The binder covered a surface of an NADP-dependent oxidoreductase domain-containing protein formed mostly by loops, where aromatic and methionine side chains lay among polar groups and lysines. All structures and changes in binding described here came from computation, and none was measured.

Target sequence: MEYTMLNNGLKMPVIGLGTFLMSLDQAQKAVEDALKCGYPLIDTANGYMNEKAVGRGIKNSNTPREDVFLVTKLWPTIYEENDAVEKTLKRLGVDTVDLMFIHQPSGNFMAGYRQLEKAYKAGLIKSIGISNFRGEKLKKLLAECEIKPQVIQYECHPYFHAEEVMDILEPLDVKLMAWYPLGHGDKALINEPVFTELAEKYGKSNAQIILRWHIQKGHIVIPGSTNPDHIKENIDLFDFSLTKEEMASIDVLNKQKRYYIPDESKEESYASMQLDFDAQK

Starting binder sequence: MKYEELIREVRDIVVEGRFRDNGDDELYEKFKEKFDKVESLEEFMEVLEEVKEEGNPAVKLAAFYIQEFFENYEPDEDDDVDDVLDYMRYSR

Backbone model:
């Protein structure tokens, strides 16, 4: 198992289980299966509506809470609610989380960030993340923050290296957590000859080669699956390493092809998506 | 994998996982019947649009993300259902 050092001195695992688009039963079972396989990190969000189930999965496991790097995300509609972090901790059934994101660059995202800074100082969260921040909103946040973020979540894969944000954030030692890490199912990307050749050489799948490339780039990856065999395969990344030349052969695939085109009006619509986060069972 | 099989699995995420878990039995039965009649991706996306207008908060957000995925990904008969479901979950 490998770890990265965040810019505040916190050690973070480079891989975890994502719980996006999981029902309550699926999330609980997937968390239990992942922790049994030795997953060191579990990722959820307010907007996933499964935080209570993730919390139960952790409690039902034989893994101590301190051995689980727990990640969640604050949703735009509650950025201005003073107790949003505390309510999130209560849904998870924990006293602290290791990383909390501002989930979207919409609504009053600076009020949300101030809430996370307050929670950080109070010891309720150990690190702060920002998701999907770019351009003027990223620059505003960096100019106005008291505590710099530790992690950014952004689209990143072999065709798109997220340079538009990482050129700004890498000098600040902000780590990248990739979403769409395999390119959103694009068969052209997944079936690139370089991945097939390396997969054969190392006795791995093309997906495992891409995930290992992320890890060696210094990224965090959060693959999500409810299939127990895929959960096990997705963490089987630490018995091999790509050489510098093999990494370079993947790096040259960068052609600035993204699968999500940022849309400011769509992003602002998230701030009006009212959810009752406590209604989940 | 048949294309209809993928649509059925995604329907089960929306209908069984979101309506059932949140106790909205009337909408569950209504949308279960609508999804059971879907014969194409276009019809599936139309039902998802209705879910976004009439569903409870949890179902609305899930339908929004699933619709967004299928706007950018066109499955085919050779796709592994579990792989497509994983790709949909590698997000946000």

Each mutant was made from, and compared with, the working design, the best binder up to that point. Replacements always refer to the binder.

## Mutant 1: Q67E

Q67, in helix 4, had no persistent contact with the target. Its replacement left predicted affinity essentially unchanged. E67 made no steady contact either, so the added charge probably had no partner. The mutant was not retained.

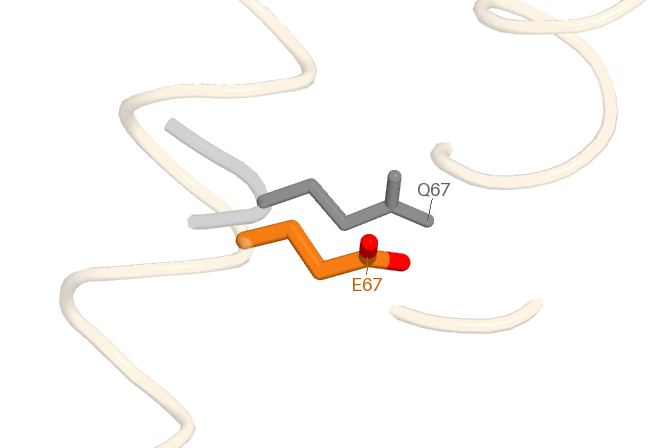
Close-up of Q67E, with the old side chain gray and the new one orange; target residues, blue in these views, are too distant to appear. Only one of the repeated predictions is pictured each time, with dashes for its possible hydrogen bonds; only those that persist from model to model count as bonds in the text.

## Mutant 2: E68D and D76S

E68 in helix 4 and D76 in the following loop formed salt bridges with target K266 and K187, respectively. Predicted affinity was similar after both replacements, and neither was kept. The shorter D68 only grazed target Y180 and H184, while S76 hardly reached K187. These bridges apparently contributed little, as is common where water competes for charged groups.

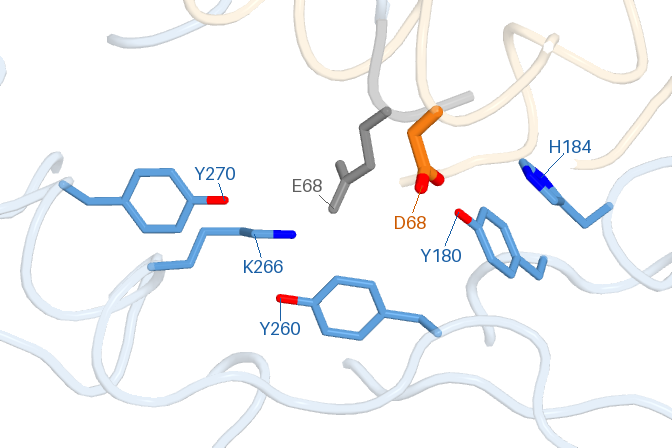
E68D, shown with target Y180, H184, Y260, K266 and Y270.

## Mutant 3: L61I and R89P

L61 in helix 4 rested against target G47 and W75. R89 in helix 5 contacted target M22 and G224 and hydrogen-bonded to T226 and the L21 backbone. The pair was not expected to alter affinity appreciably and was set aside. I61 met target W75, Y270 and M273, and P89 lay against F20, L21, Y180 and H184. New packing may have offset the lost hydrogen bonds.

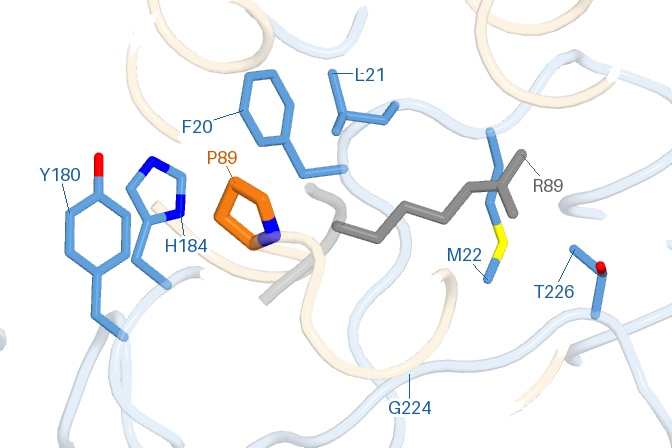
R89P, with target residues including F20, L21, Y180, H184 and T226.

## Mutant 4: P57D and N72Q

Within helix 4, P57 leaned on target L275, while N72 just brushed H184 and Y259. Together, the replacements were expected to enhance affinity, and this mutant became the working design. D57 contacted target M273 and Q274 and hydrogen-bonded to the Q274 backbone. The longer Q72 packed against H184 and Y259 and bonded to the Y259 backbone. Polar anchoring at either end of the helix plausibly helped, although the individual contributions were not separated.

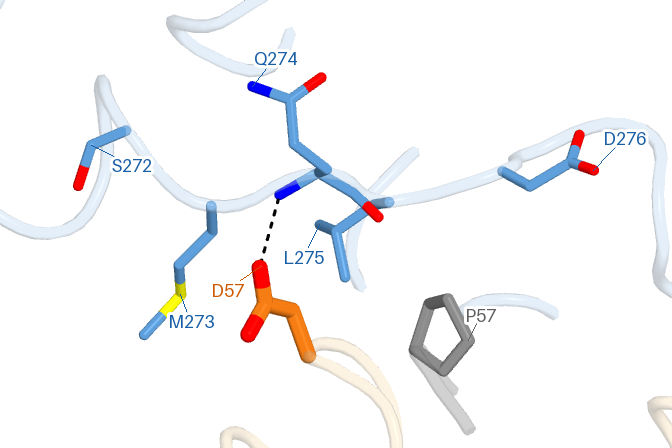
P57D beside target S272, M273, Q274, L275 and D276.

## Mutant 5: K52M

K52, in helix 3, made no lasting target contact. Predicted affinity stayed about level with methionine, which was not adopted. M52 also remained off the interface, and contacts lost elsewhere, including those of binder Y73 and E74 with target K187, had no evident cost.

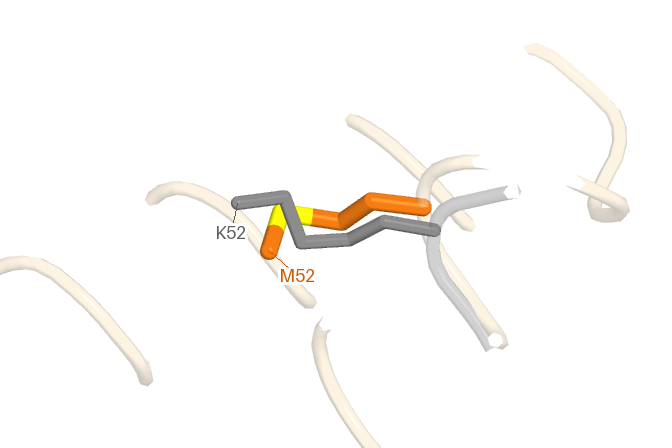
K52M, with no target residue near enough to draw.

## Mutant 6: Q72Y

Q72 touched target H184 and Y259 and hydrogen-bonded to the latter's backbone. Tyrosine gave comparable predicted affinity, so glutamine stayed. Y72 retained only the H184 contact, while binder Y65 gained packing against target L21. The bond to Y259 thus appeared dispensable, hinting that it alone did not explain the gain in mutant 4.

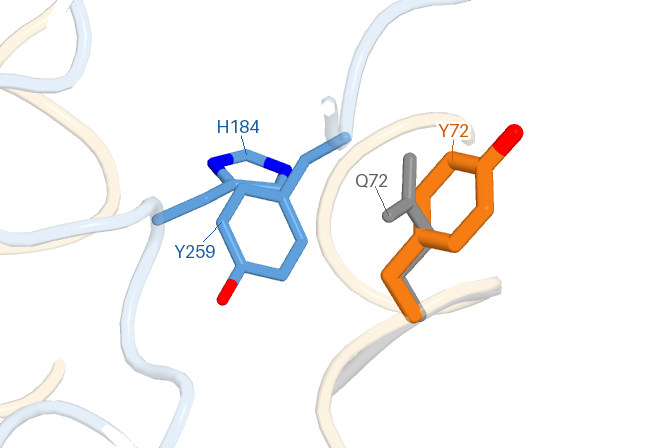
Q72Y next to target H184 and Y259.

## Mutant 7: Y90F and R92L

In the binder's tail, Y90 packed against target P181, L182, P223 and G224, and hydrogen-bonded to N234 and, backbone to backbone, to Y180. R92 contacted target F20, W179 and Y260, bonded through its backbone to Y48 and H103, and lay near the like-charged K266.

Little change in affinity was predicted, and the pair was dropped. F90, lacking the hydroxyl, lost only the N234 bond. L92 kept just the F20 and Y48 interactions. Relief of charge repulsion may have balanced the losses.

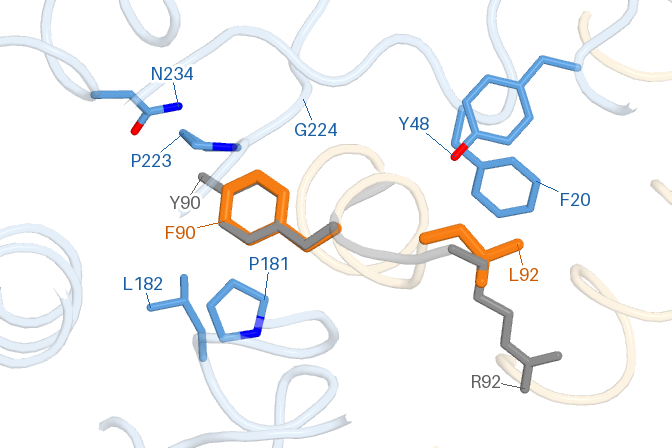
Y90F and R92L, with target residues including F20, Y48, P181, L182 and N234.

## Mutant 8: D57L and R89V

D57 contacted target M273 and Q274 and bonded to the Q274 backbone. R89 packed against target M22 and G224, with hydrogen bonds to Q26, T226 and the L21 backbone. Predicted affinity was lower for this mutant, which was discarded.

L57 touched target M273, Q274 and L275 but could not form the side-chain hydrogen bond, and V89 scarcely reached F20. Either change could have been responsible. Because proline had been tolerated at 89 in mutant 3, any cost there probably came from losing arginine's contacts without gaining others.

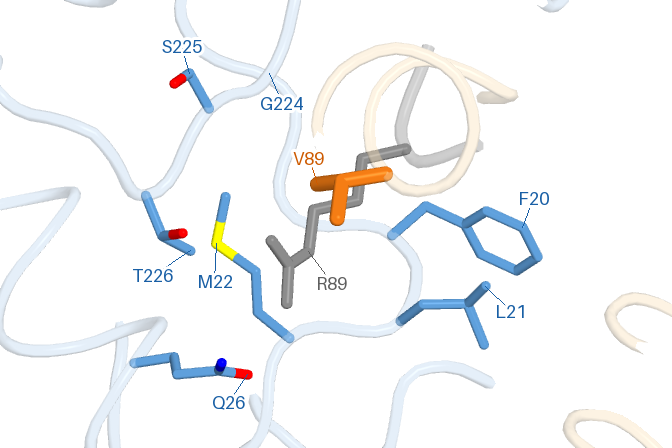
R89V, with target residues including F20, L21, M22, Q26 and T226.

## Mutant 9: F64M and Y90S

F64 in helix 4 had no steady target contact in the working design. Y90 lay along target P181, L182, P223 and G224 and hydrogen-bonded to Y180 and N234. Predicted affinity was higher with both replacements, and they were carried forward.

M64 lightly touched target K266, Y270 and M273, and S90 contacted only Y180. Elsewhere, binder A58 gained contact with target L275, and binder K60 with M273. Less bulk may have let helix 4 settle differently, but the contacts did not clearly explain the gain or assign it to either replacement.

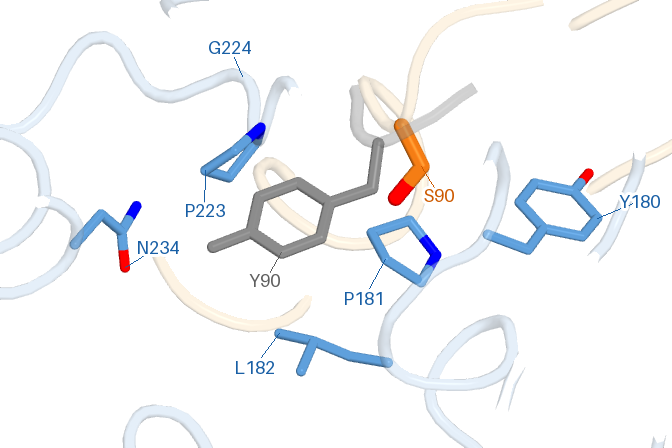
Y90S, with target Y180, P181, L182, P223, G224 and N234.

## Mutant 10: N22L

N22, in helix 1, hydrogen-bonded to the backbone of target Q280. Leucine was expected to enhance affinity and entered the working design. L22 gave up that bond but packed against target M49, A279 and Q280, while binder M64 closed on M273. Covering the nonpolar M49 and A279 side chains was probably worth more than the polar link.

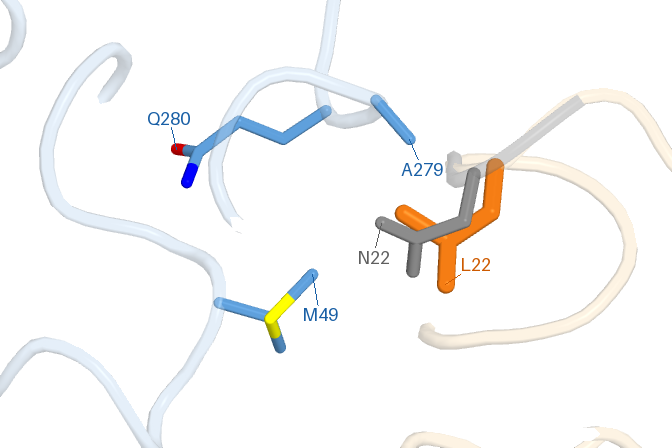
N22L against target M49, A279 and Q280.

## Mutant 11: Y3V and L6I

Neither Y3, near the amino terminus, nor L6 in helix 1 steadily touched the target. The mutant roughly matched the working design in predicted affinity and was not kept. V3 and I6 likewise stayed clear of the interface, which probably explained the lack of effect.

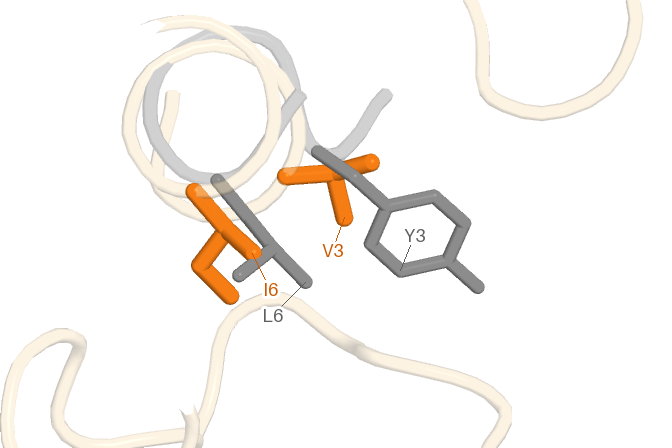
Y3V and L6I, with no target residue within drawing range.

## Mutant 12: Q67E and M88L

Q67 still lacked a steady partner, whereas M88 in helix 5 rested on target L21. No appreciable shift in affinity was predicted, and the working design stood. E67 remained unengaged, and L88 preserved the L21 contact, suggesting that either nonpolar side chain could serve.

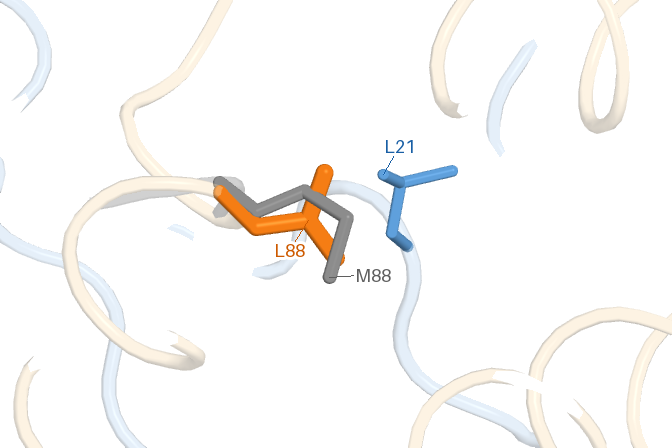
M88L, from the double mutant, beside target L21.

## Mutant 13: M88L

Here M88, the neighbor of target L21, was replaced alone. Predicted affinity again held steady, and methionine was retained. L88 covered the same residue, supporting the inference that hydrophobic contact mattered more there than exact shape.

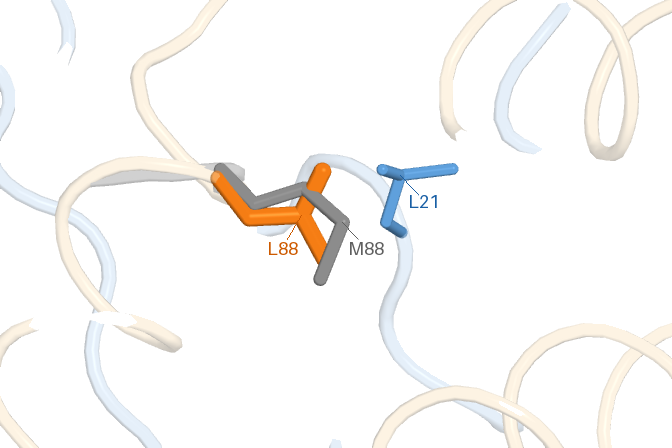
M88L as a single replacement, with target L21.

## Mutant 14: F69L

F69, in helix 4, lay against target H184. Leucine was expected to reduce affinity sharply and was rejected. L69 still touched H184, added a backbone hydrogen bond to it and reached target L21. However, binder R18, Y73 and D82 lost packing against target M49, G185 and N227, respectively, while other contacts formed. The aromatic ring may have stacked with the histidine or braced the binder's fold, although the contacts alone did not explain so large a drop.

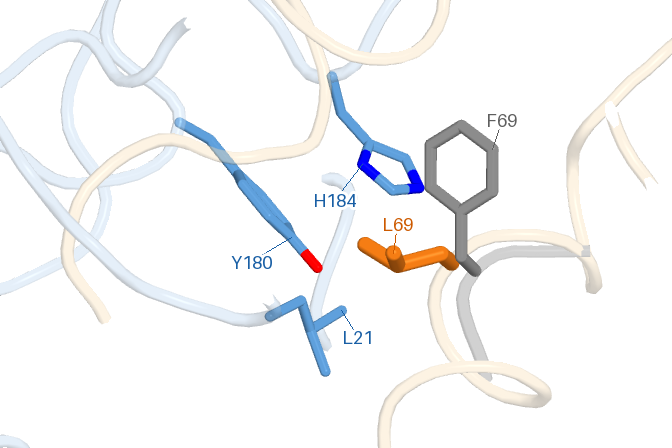
F69L among target L21, Y180 and H184.

## Mutant 15: S91V

S91, in the tail, hydrogen-bonded to target D43, bonded through its backbone to W179 and touched I222. With valine, predicted affinity was practically the same, and serine was kept. V91 retained only the I222 contact, so its larger nonpolar surface may have compensated for the missing bonds.

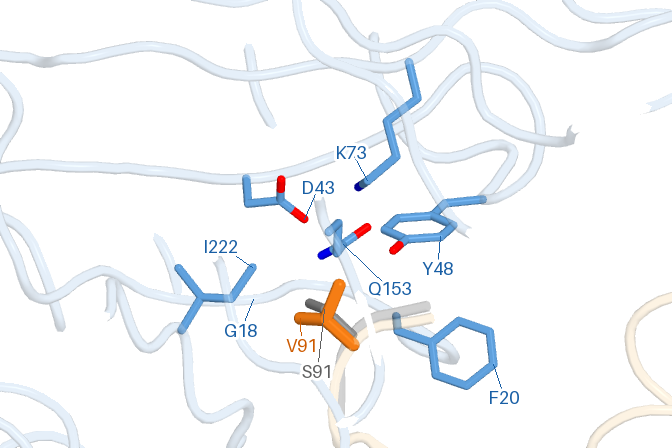
S91V, with target residues including F20, D43, K73, Q153 and I222.

## The resulting design

The best design overall was mutant 10, carrying N22L, P57D, F64M, N72Q and Y90S. Its predicted affinity was much higher than that of the starting binder, and its interface was modelled with confidence.

Final binder sequence: MKYEELIREVRDIVVEGRFRDLGDDELYEKFKEKFDKVESLEEFMEVLEEVKEEGNDAVKLAAMYIQEFFEQYEPDEDDDVDDVLDYMRSSR

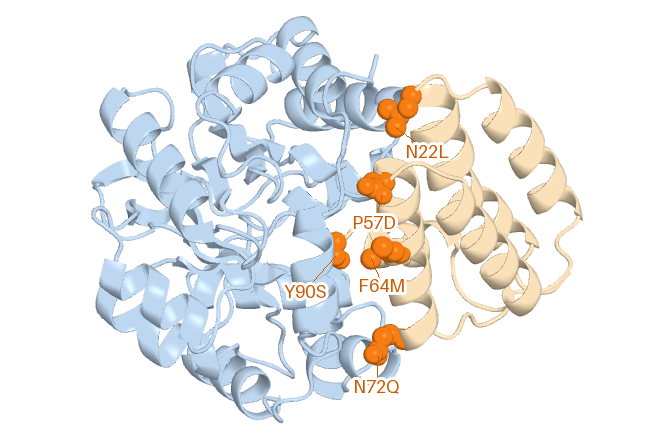
The whole final complex, with the target pale blue, the binder pale orange and side chains differing from the start shown as orange spheres.

## What the predictions favored

The clearest preferences were for a nonpolar side chain at binder position 22, covering target M49 and A279, and for phenylalanine over leucine at 69, against target H184. The predictions also favored D57, bonding to the target Q274 backbone, together with Q72, and flexible M64 near target M273 together with a small serine at 90. Both gains were established only as pairs.

The remaining interface included nonpolar packing by binder L61 on target W75, Y270 and M273, by Y65 on F20 and L21, and by methionine or leucine at 88 on L21. Binder R89 supplied hydrogen bonds to target Q26, T226 and the L21 backbone. The salt bridges from 68 and 76 and the side-chain hydrogen bonds at 72 and 91 seemed expendable, and replacements at 3, 6, 52 and 67 offered nothing. The changes to avoid, on these predictions, were F69L above all, and D57L combined with R89V.